User: The target is phosphomannomutase from Halorubraceae.

Target sequence: MTALVAAEGSLAEQVASVTTYPIQRRSIEADDKAAVMERVAETLRDAYDDVTAIDGVRVSTADGWALVRPSGTQPLIRITAEAKTESTADDLLAATVDRVEAARE

Starting minibinder: NNNGGVESAAAAEARRIRRMVRLTREVLRRLRAGEGTIEEVVRAVYFKGSREADDEAEEEGNEELRFNVSLYEFQQVVEMRVAQEAAQ

Predicted structure:
Amino acid sequence: MTALVAAEGSLAEQVASVTTYPIQRRSIEADDKAAVMERVAETLRDAYDDVTAIDGVRVSTADGWALVRPSGTQPLIRITAEAKTESTADDLLAATVDRVEAARE
Amino acid sequence: NNNGGVESAAAAEARRIRRMVRLTREVLRRLRAGEGTIEEVVRAVYFKGSREADDEAEEEGNEELRFNVSLYEFQQVVEMRVAQEAAQ
């Protein structure tokens, strides 16, 4: 009876009806954020084909994406990752964390 | 419910929906203006929106306000809405 009305009035309902996996996050302490970001950008470009470095460094793959950004206010590097499955997101996050940690050393 | 320090799951979900609604409207506006392909505009709007939300959360010192919209769900919603407009 109300299917057509539900479709039009229902952007919020369409959004609410789709279950999605939460975005994965880590923050890593780093004193020299600019140096860490430069090293991370180098290693990510070596490992991945689709890397954008406009504001932080973002990797995109067929299955997910990861973004590494320095905090503007704190001595932190922030990492965000999402993928089509939870296990792929966990793996992408972990790999990106490892690169940031290595870049701090 | 935001009467404590820790945000409820319902409050976070409501903010996610409001964010996705706002971003979807912006994508549709840009597509109507001819500003790129669906995929290009979705990604541009998504990552700009995520940066703005995360910057605001950091400036306010409130990690609960960090961006909580899935790119993949957002793209699916946009594609459904574009198809609806094309049918009108």

Reply: All structures and binding effects discussed here are computed, not measured.

User: What do the binder substitutions E58Q and Q76F do?

Reply: They are predicted to weaken binding. Binder Glu58 hydrogen-bonds to the target's Ser71–Thr73 loop and forms a salt bridge with target Arg78, whereas neutral glutamine keeps only the Ser71 bond. Phe76 gains packing against target Val18, apparently too little to compensate.

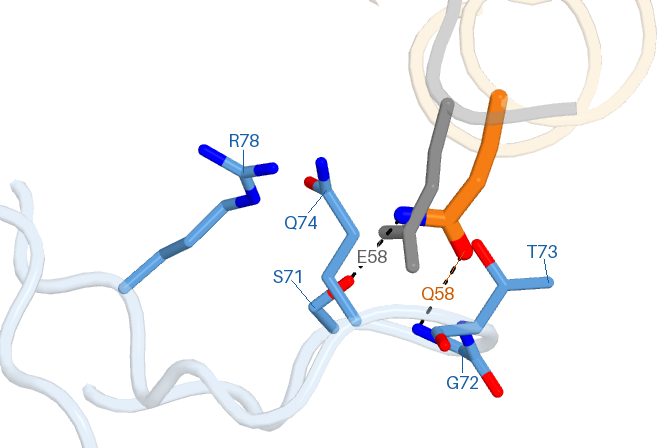
E58Q beside target Ser71, Thr73 and Arg78, with the old side chain gray, the new one orange and target residues blue. Here and below, any dashes link polar atoms that lie close in one sampled model; a bond that most other predictions lack is treated as absent in the text.

User: What about S70V with E73L?

Reply: This pair is predicted to weaken binding greatly. No reliable pose emerges, so the new contacts are unknown. Valine cannot make Ser70's side-chain hydrogen bond to target Glu82, and leucine removes a polar group beside target Val18 and Thr20. Either could matter.

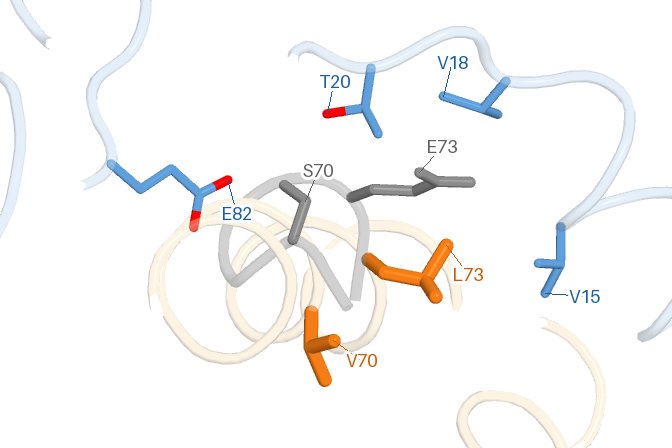
E73L and S70V overlaid on the earlier pose, near target Val18, Thr20 and Glu82.

User: And E58Y with N68W?

Reply: Binding is predicted to weaken sharply, and the binder cannot be placed with confidence. Asn68 only grazes target Ile23, so losing Glu58's polar network is a plausible cause, though tryptophan's bulk may contribute.

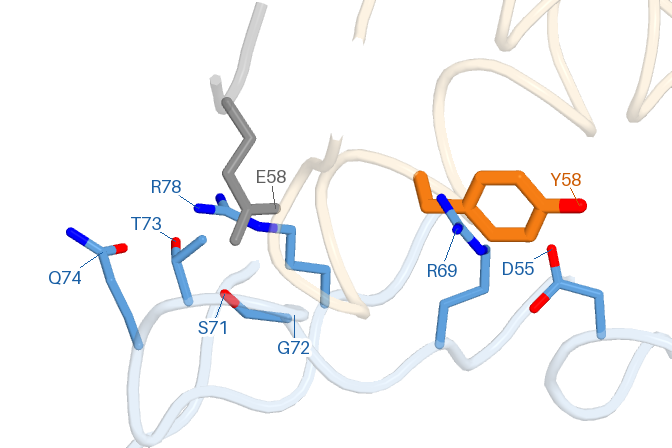
E58Y overlaid on the earlier pose, near target Ser71, Thr73 and Arg78.

User: How do F47I, D54E, E58Q and L71P fare?

Reply: Together they are predicted to weaken binding severely, leaving the pose uncertain. Proline may disturb Leu71's backbone hydrogen bond to target Glu82, isoleucine removes the ring lying against target Arg58 and Trp65, and binder position 58 again loses its charge.

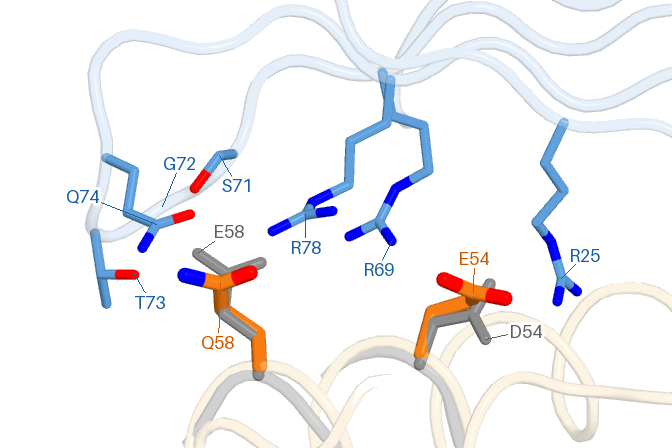
E58Q and D54E overlaid on the earlier pose, near target Arg25, Arg69 and Arg78.

User: What happens with R16S, V21F, Y72V and R81L?

Reply: This variant is predicted to weaken binding greatly. Binder Tyr72 rests against target Trp65 and Glu82–Lys84 while hydrogen-bonding to the Gly64 backbone. The shorter valine gives that up, touching target Tyr21 and making a backbone bond to Glu82. Phe21 and Leu81 still meet target Leu11, making the missing tyrosine the main suspect.

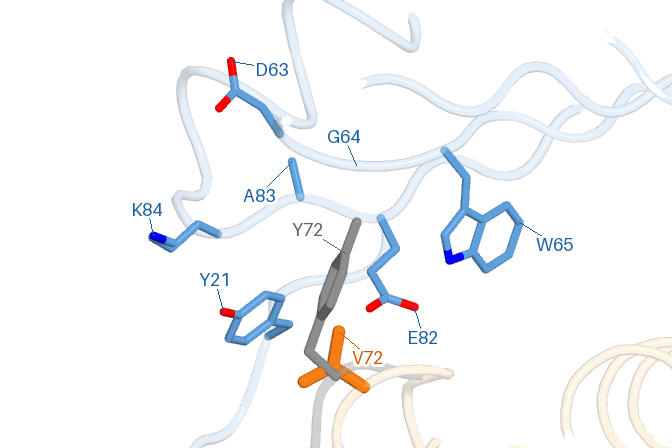
Y72V among target Tyr21, Gly64, Trp65 and Glu82.

User: And E58T with E63M?

Reply: They are predicted to weaken binding. Both binder glutamates form salt bridges with target Arg78. Threonine hardly reaches that region and methionine makes no lasting contact, suggesting that this patch favors long, acidic side chains.

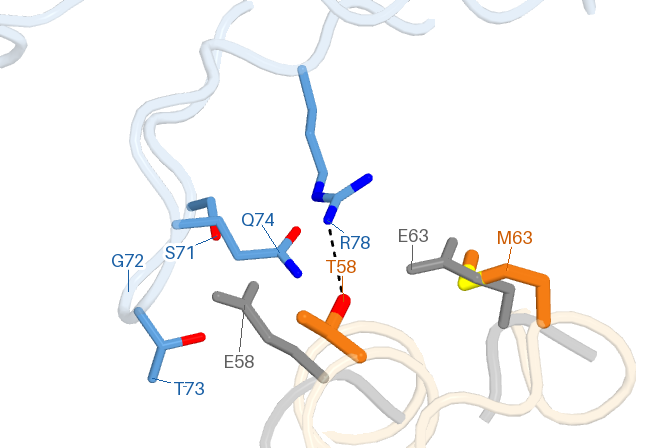
E58T and E63M near target Ser71, Thr73 and Arg78.

User: What about E13R, F47R, R51E and L71N?

Reply: Binding is predicted to weaken drastically, with no dependable pose. Binder Arg51 originally pairs with target Asp55, and Phe47 lies against target Arg58. Their replacements would put like charges together at both sites, a possible explanation.

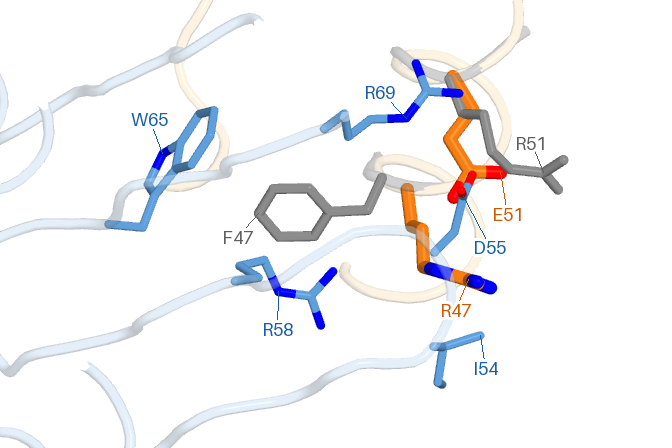
F47R and R51E overlaid on the earlier pose, near target Asp55, Arg58 and Trp65.

User: What do E73Q and Q76D do?

Reply: They are predicted to strengthen binding, and this variant replaces the start as the working design. Gln73 keeps the packing against target Val18 and Thr20 and adds hydrogen bonds to the Val15 and Val18 backbone. Unlike glutamate, its amide can donate to backbone carbonyls. Asp76 gains a hydrogen bond to target Tyr21, so either substitution may help.

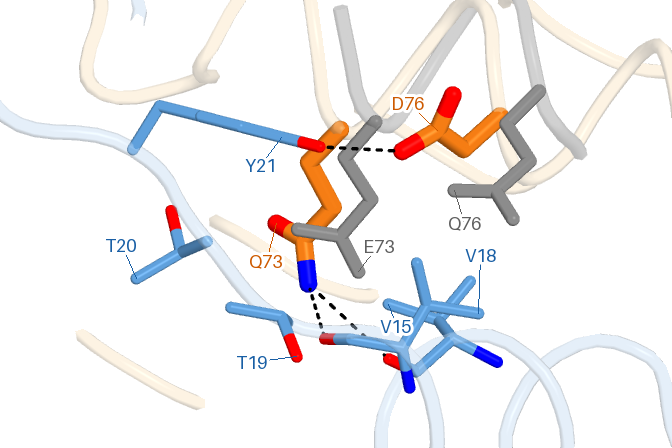
E73Q and Q76D beside target Val15, Val18 and Tyr21.

User: And R51K with M80L?

Reply: Predicted binding is essentially unchanged, so the working design stays. Lys51 still touches target Asp55 and Arg69, though without arginine's salt bridge to the aspartate. Leu80 meets target Gln14 as methionine does.

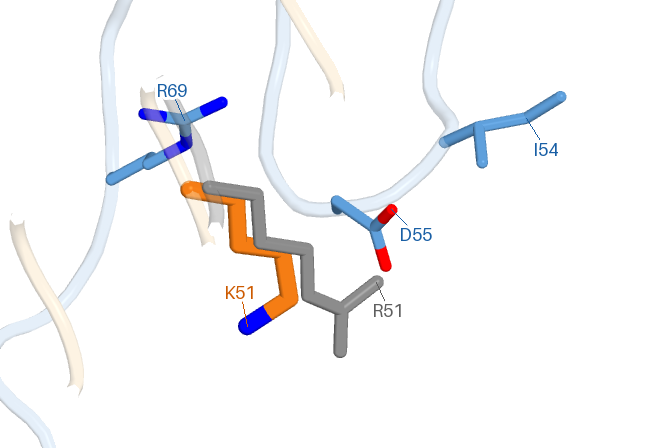
R51K beside target Ile54, Asp55 and Arg69.

User: What if R51K comes with E58R?

Reply: That combination is predicted to weaken binding. Binder Arg58 loses the hydrogen bonds to the target's Ser71–Thr73 loop and brings positive charge near target Arg69. Since the previous variant tolerates R51K, the charge reversal is the likelier cause.

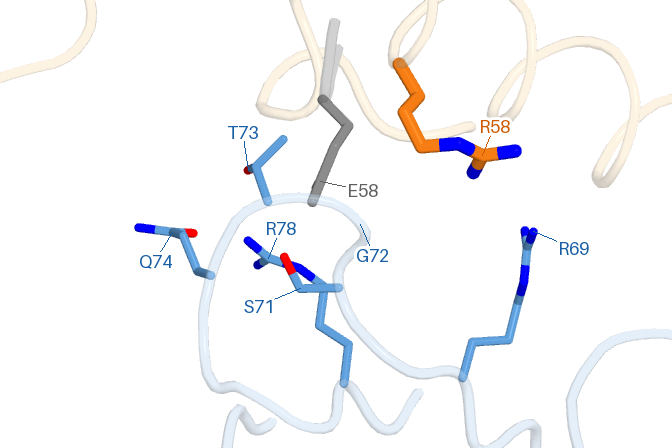
E58R near target Arg69, Ser71 and Thr73.

User: How about D54N and E58L?

Reply: These are predicted to weaken binding. Binder position 54 only brushes target Arg69 either way. Leu58 has no polar group for the target's Ser71–Thr73 loop, which probably accounts for the decline.

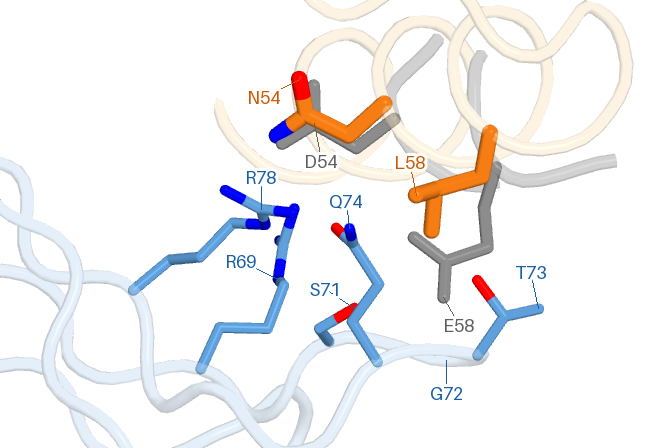
E58L and D54N near target Arg69, Thr73 and Arg78.

User: And D54E with Q73M?

Reply: Binding is predicted to weaken greatly, and the pose is unresolved. Methionine cannot reproduce Gln73's hydrogen bonds to the target backbone, although lengthening binder Asp54 might also cost something.

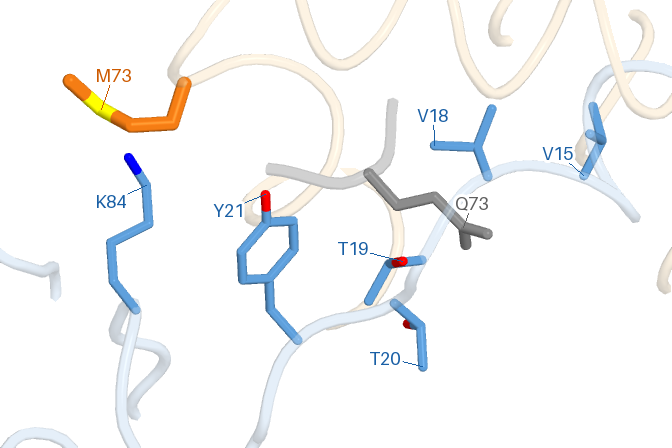
Q73M overlaid on the earlier pose, near target Val15, Val18 and Thr20.

User: What comes of F47Y, E58Y, R66Q and R81Q?

Reply: The set is predicted to weaken binding sharply. Tyr47 and Gln81 retain their predecessors' contacts, while Gln66 shifts from target Arg78 to Arg25. Tyr58 trades the target's Ser71–Thr73 network for contact with Gln74, plausibly the largest loss.

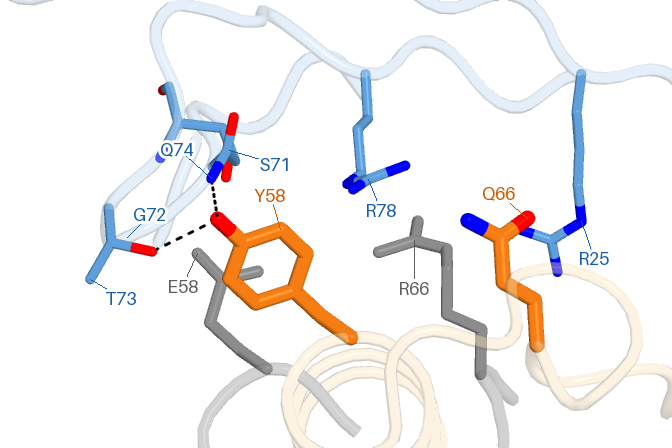
E58Y and R66Q near target Arg25, Gln74 and Arg78.

User: What about I17Y, R43T, S70K and V77M?

Reply: They are predicted to weaken binding greatly, even though Tyr17 and Met77 touch more of the target. Thr43 loses the hydrogen bond to target Ser60, Lys70 loses the one to target Glu82, and binder Tyr72 leaves target Tyr21 and Trp65. Disruption around binder positions 70–72 may outweigh the added packing.

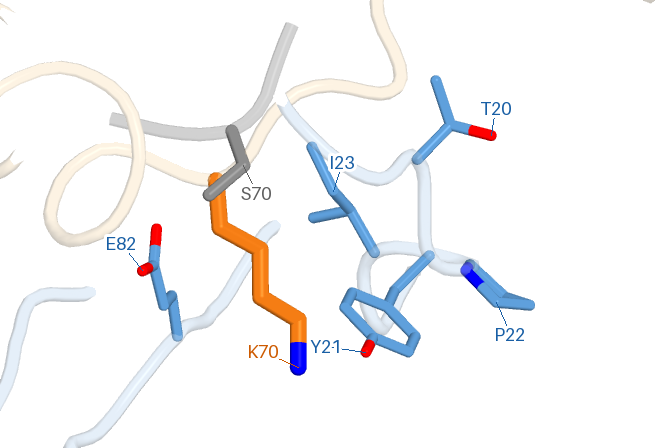
S70K beside target Tyr21 and Glu82.

User: And R43S, E63W, Q73Y and Q84N?

Reply: Here binding is predicted to weaken. Tyr73 keeps the hydrogen bond to target Val15's backbone but loses that to Val18. Trp63 replaces a salt bridge to target Arg78 with packing, Asn84 loses a bond to target Gln14, and Ser43 bonds to target Arg58 instead of Ser60. No single cause can be separated out.

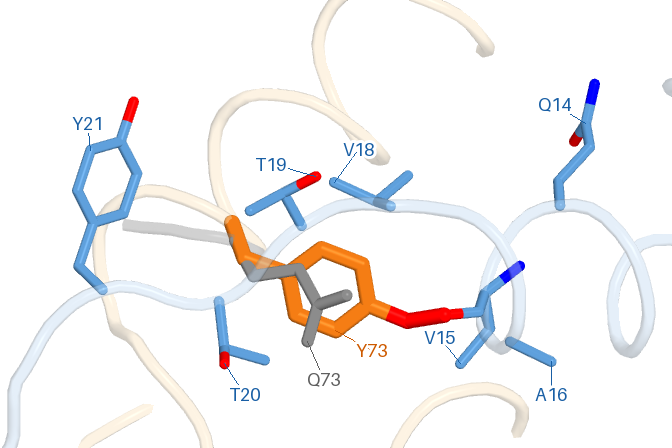
Q73Y beside target Val15, Val18 and Thr20.

User: How do R43E, R51K, E60L and V77L fare?

Reply: They are predicted to strengthen binding, and all four enter the working design. Glu43 exchanges a hydrogen bond to target Ser60 for a salt bridge with target Arg58. Leu77 reaches target Leu11 and Gln14, keeping Val18 but leaving Val15. Charge matching and longer hydrophobic reach seem the likely gains, since Lys51 loses a salt bridge and Leu60 makes no persistent contact.

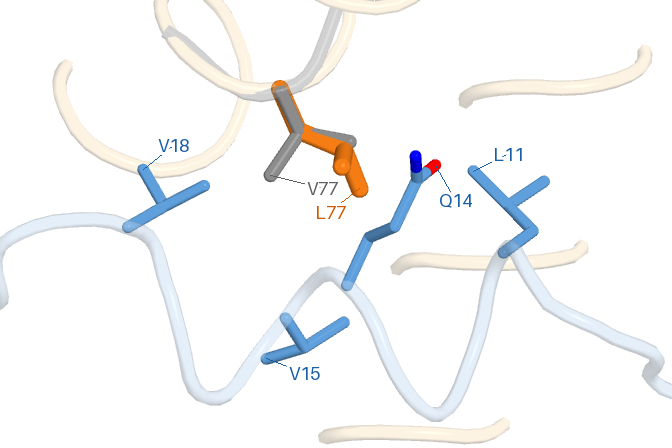
V77L among target Leu11, Gln14, Val15 and Val18.

User: What about S50W, D54W, R66Y and D76V?

Reply: This variant is predicted to weaken binding. The tryptophans pack around target Arg69 but remove Ser50's hydrogen bond and Asp54's salt bridge to it. Val76 loses the bond to target Tyr21, while Tyr66 gains one to target Arg78. The added bulk apparently fails to repay the polar losses.

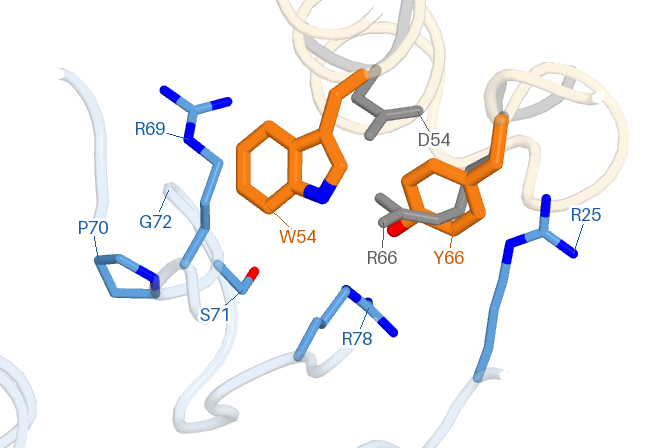
D54W and R66Y near target Arg25, Arg69 and Arg78.

User: And S50L with M80L?

Reply: The pair is predicted to strengthen binding and joins the working design. Leu50 gives up serine's bond to target Arg69 to lie against target Trp65, a suitable nonpolar partner. Leu80 keeps contact with target Gln14, and binder Asp54 and Asp55 gain salt bridges to target Arg25 and Arg69, respectively. M80L makes little difference alongside R51K earlier, which points toward S50L without isolating it.

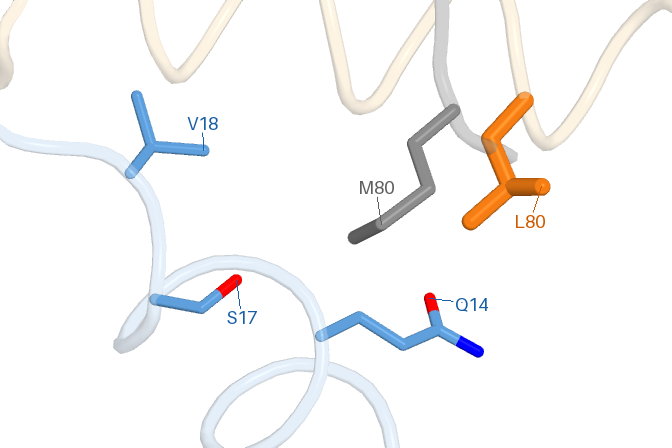
M80L beside target Gln14, Ser17 and Val18.

User: Which design is best overall?

Reply: The working design now carries R43E, S50L, R51K, E60L, E73Q, Q76D, V77L and M80L, which together are predicted to strengthen binding greatly over the start, with a confidently modelled interface.

Final sequence: NNNGGVESAAAAEARRIRRMVRLTREVLRRLRAGEGTIEEVVEAVYFKGLKEADDEAEELGNEELRFNVSLYQFQDLVELRVAQEAAQ

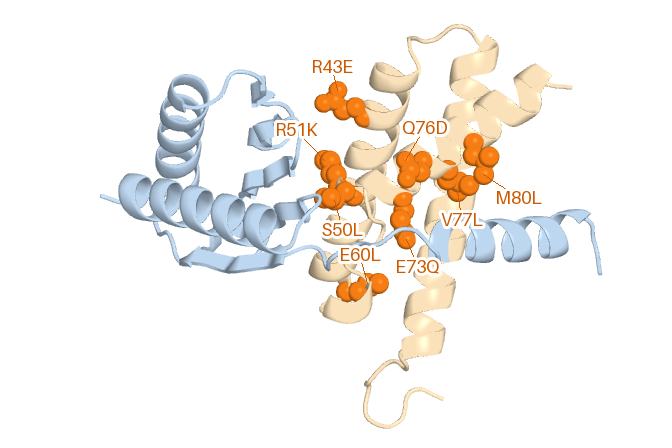
The final complex, with the target pale blue, the binder pale orange and side chains that differ from the start as orange spheres.

User: What does this target want from a binder?

Reply: The predictions favor acidic side chains facing its arginines: binder Glu43 at target Arg58, binder Asp54 and Asp55 at target Arg25 and Arg69, and especially binder Glu58 at target Arg78 and the Ser71–Thr73 loop. Every variant replacing Glu58 fares worse, though none changes it alone.

They also favor binder Tyr46, Phe47 and Leu50 around target Trp65, and nonpolar residues such as Leu77 along the target's Leu11–Val15 helix. Binder positions 70–73 suit a small serine and an available backbone for bonding to target Glu82, followed by a tyrosine and a glutamine that hydrogen-bond to the target backbone.

The predictions argue against shrinking binder Tyr72, making position 73 nonpolar, putting arginine at position 47 or 58, or trading polar networks for aromatic bulk.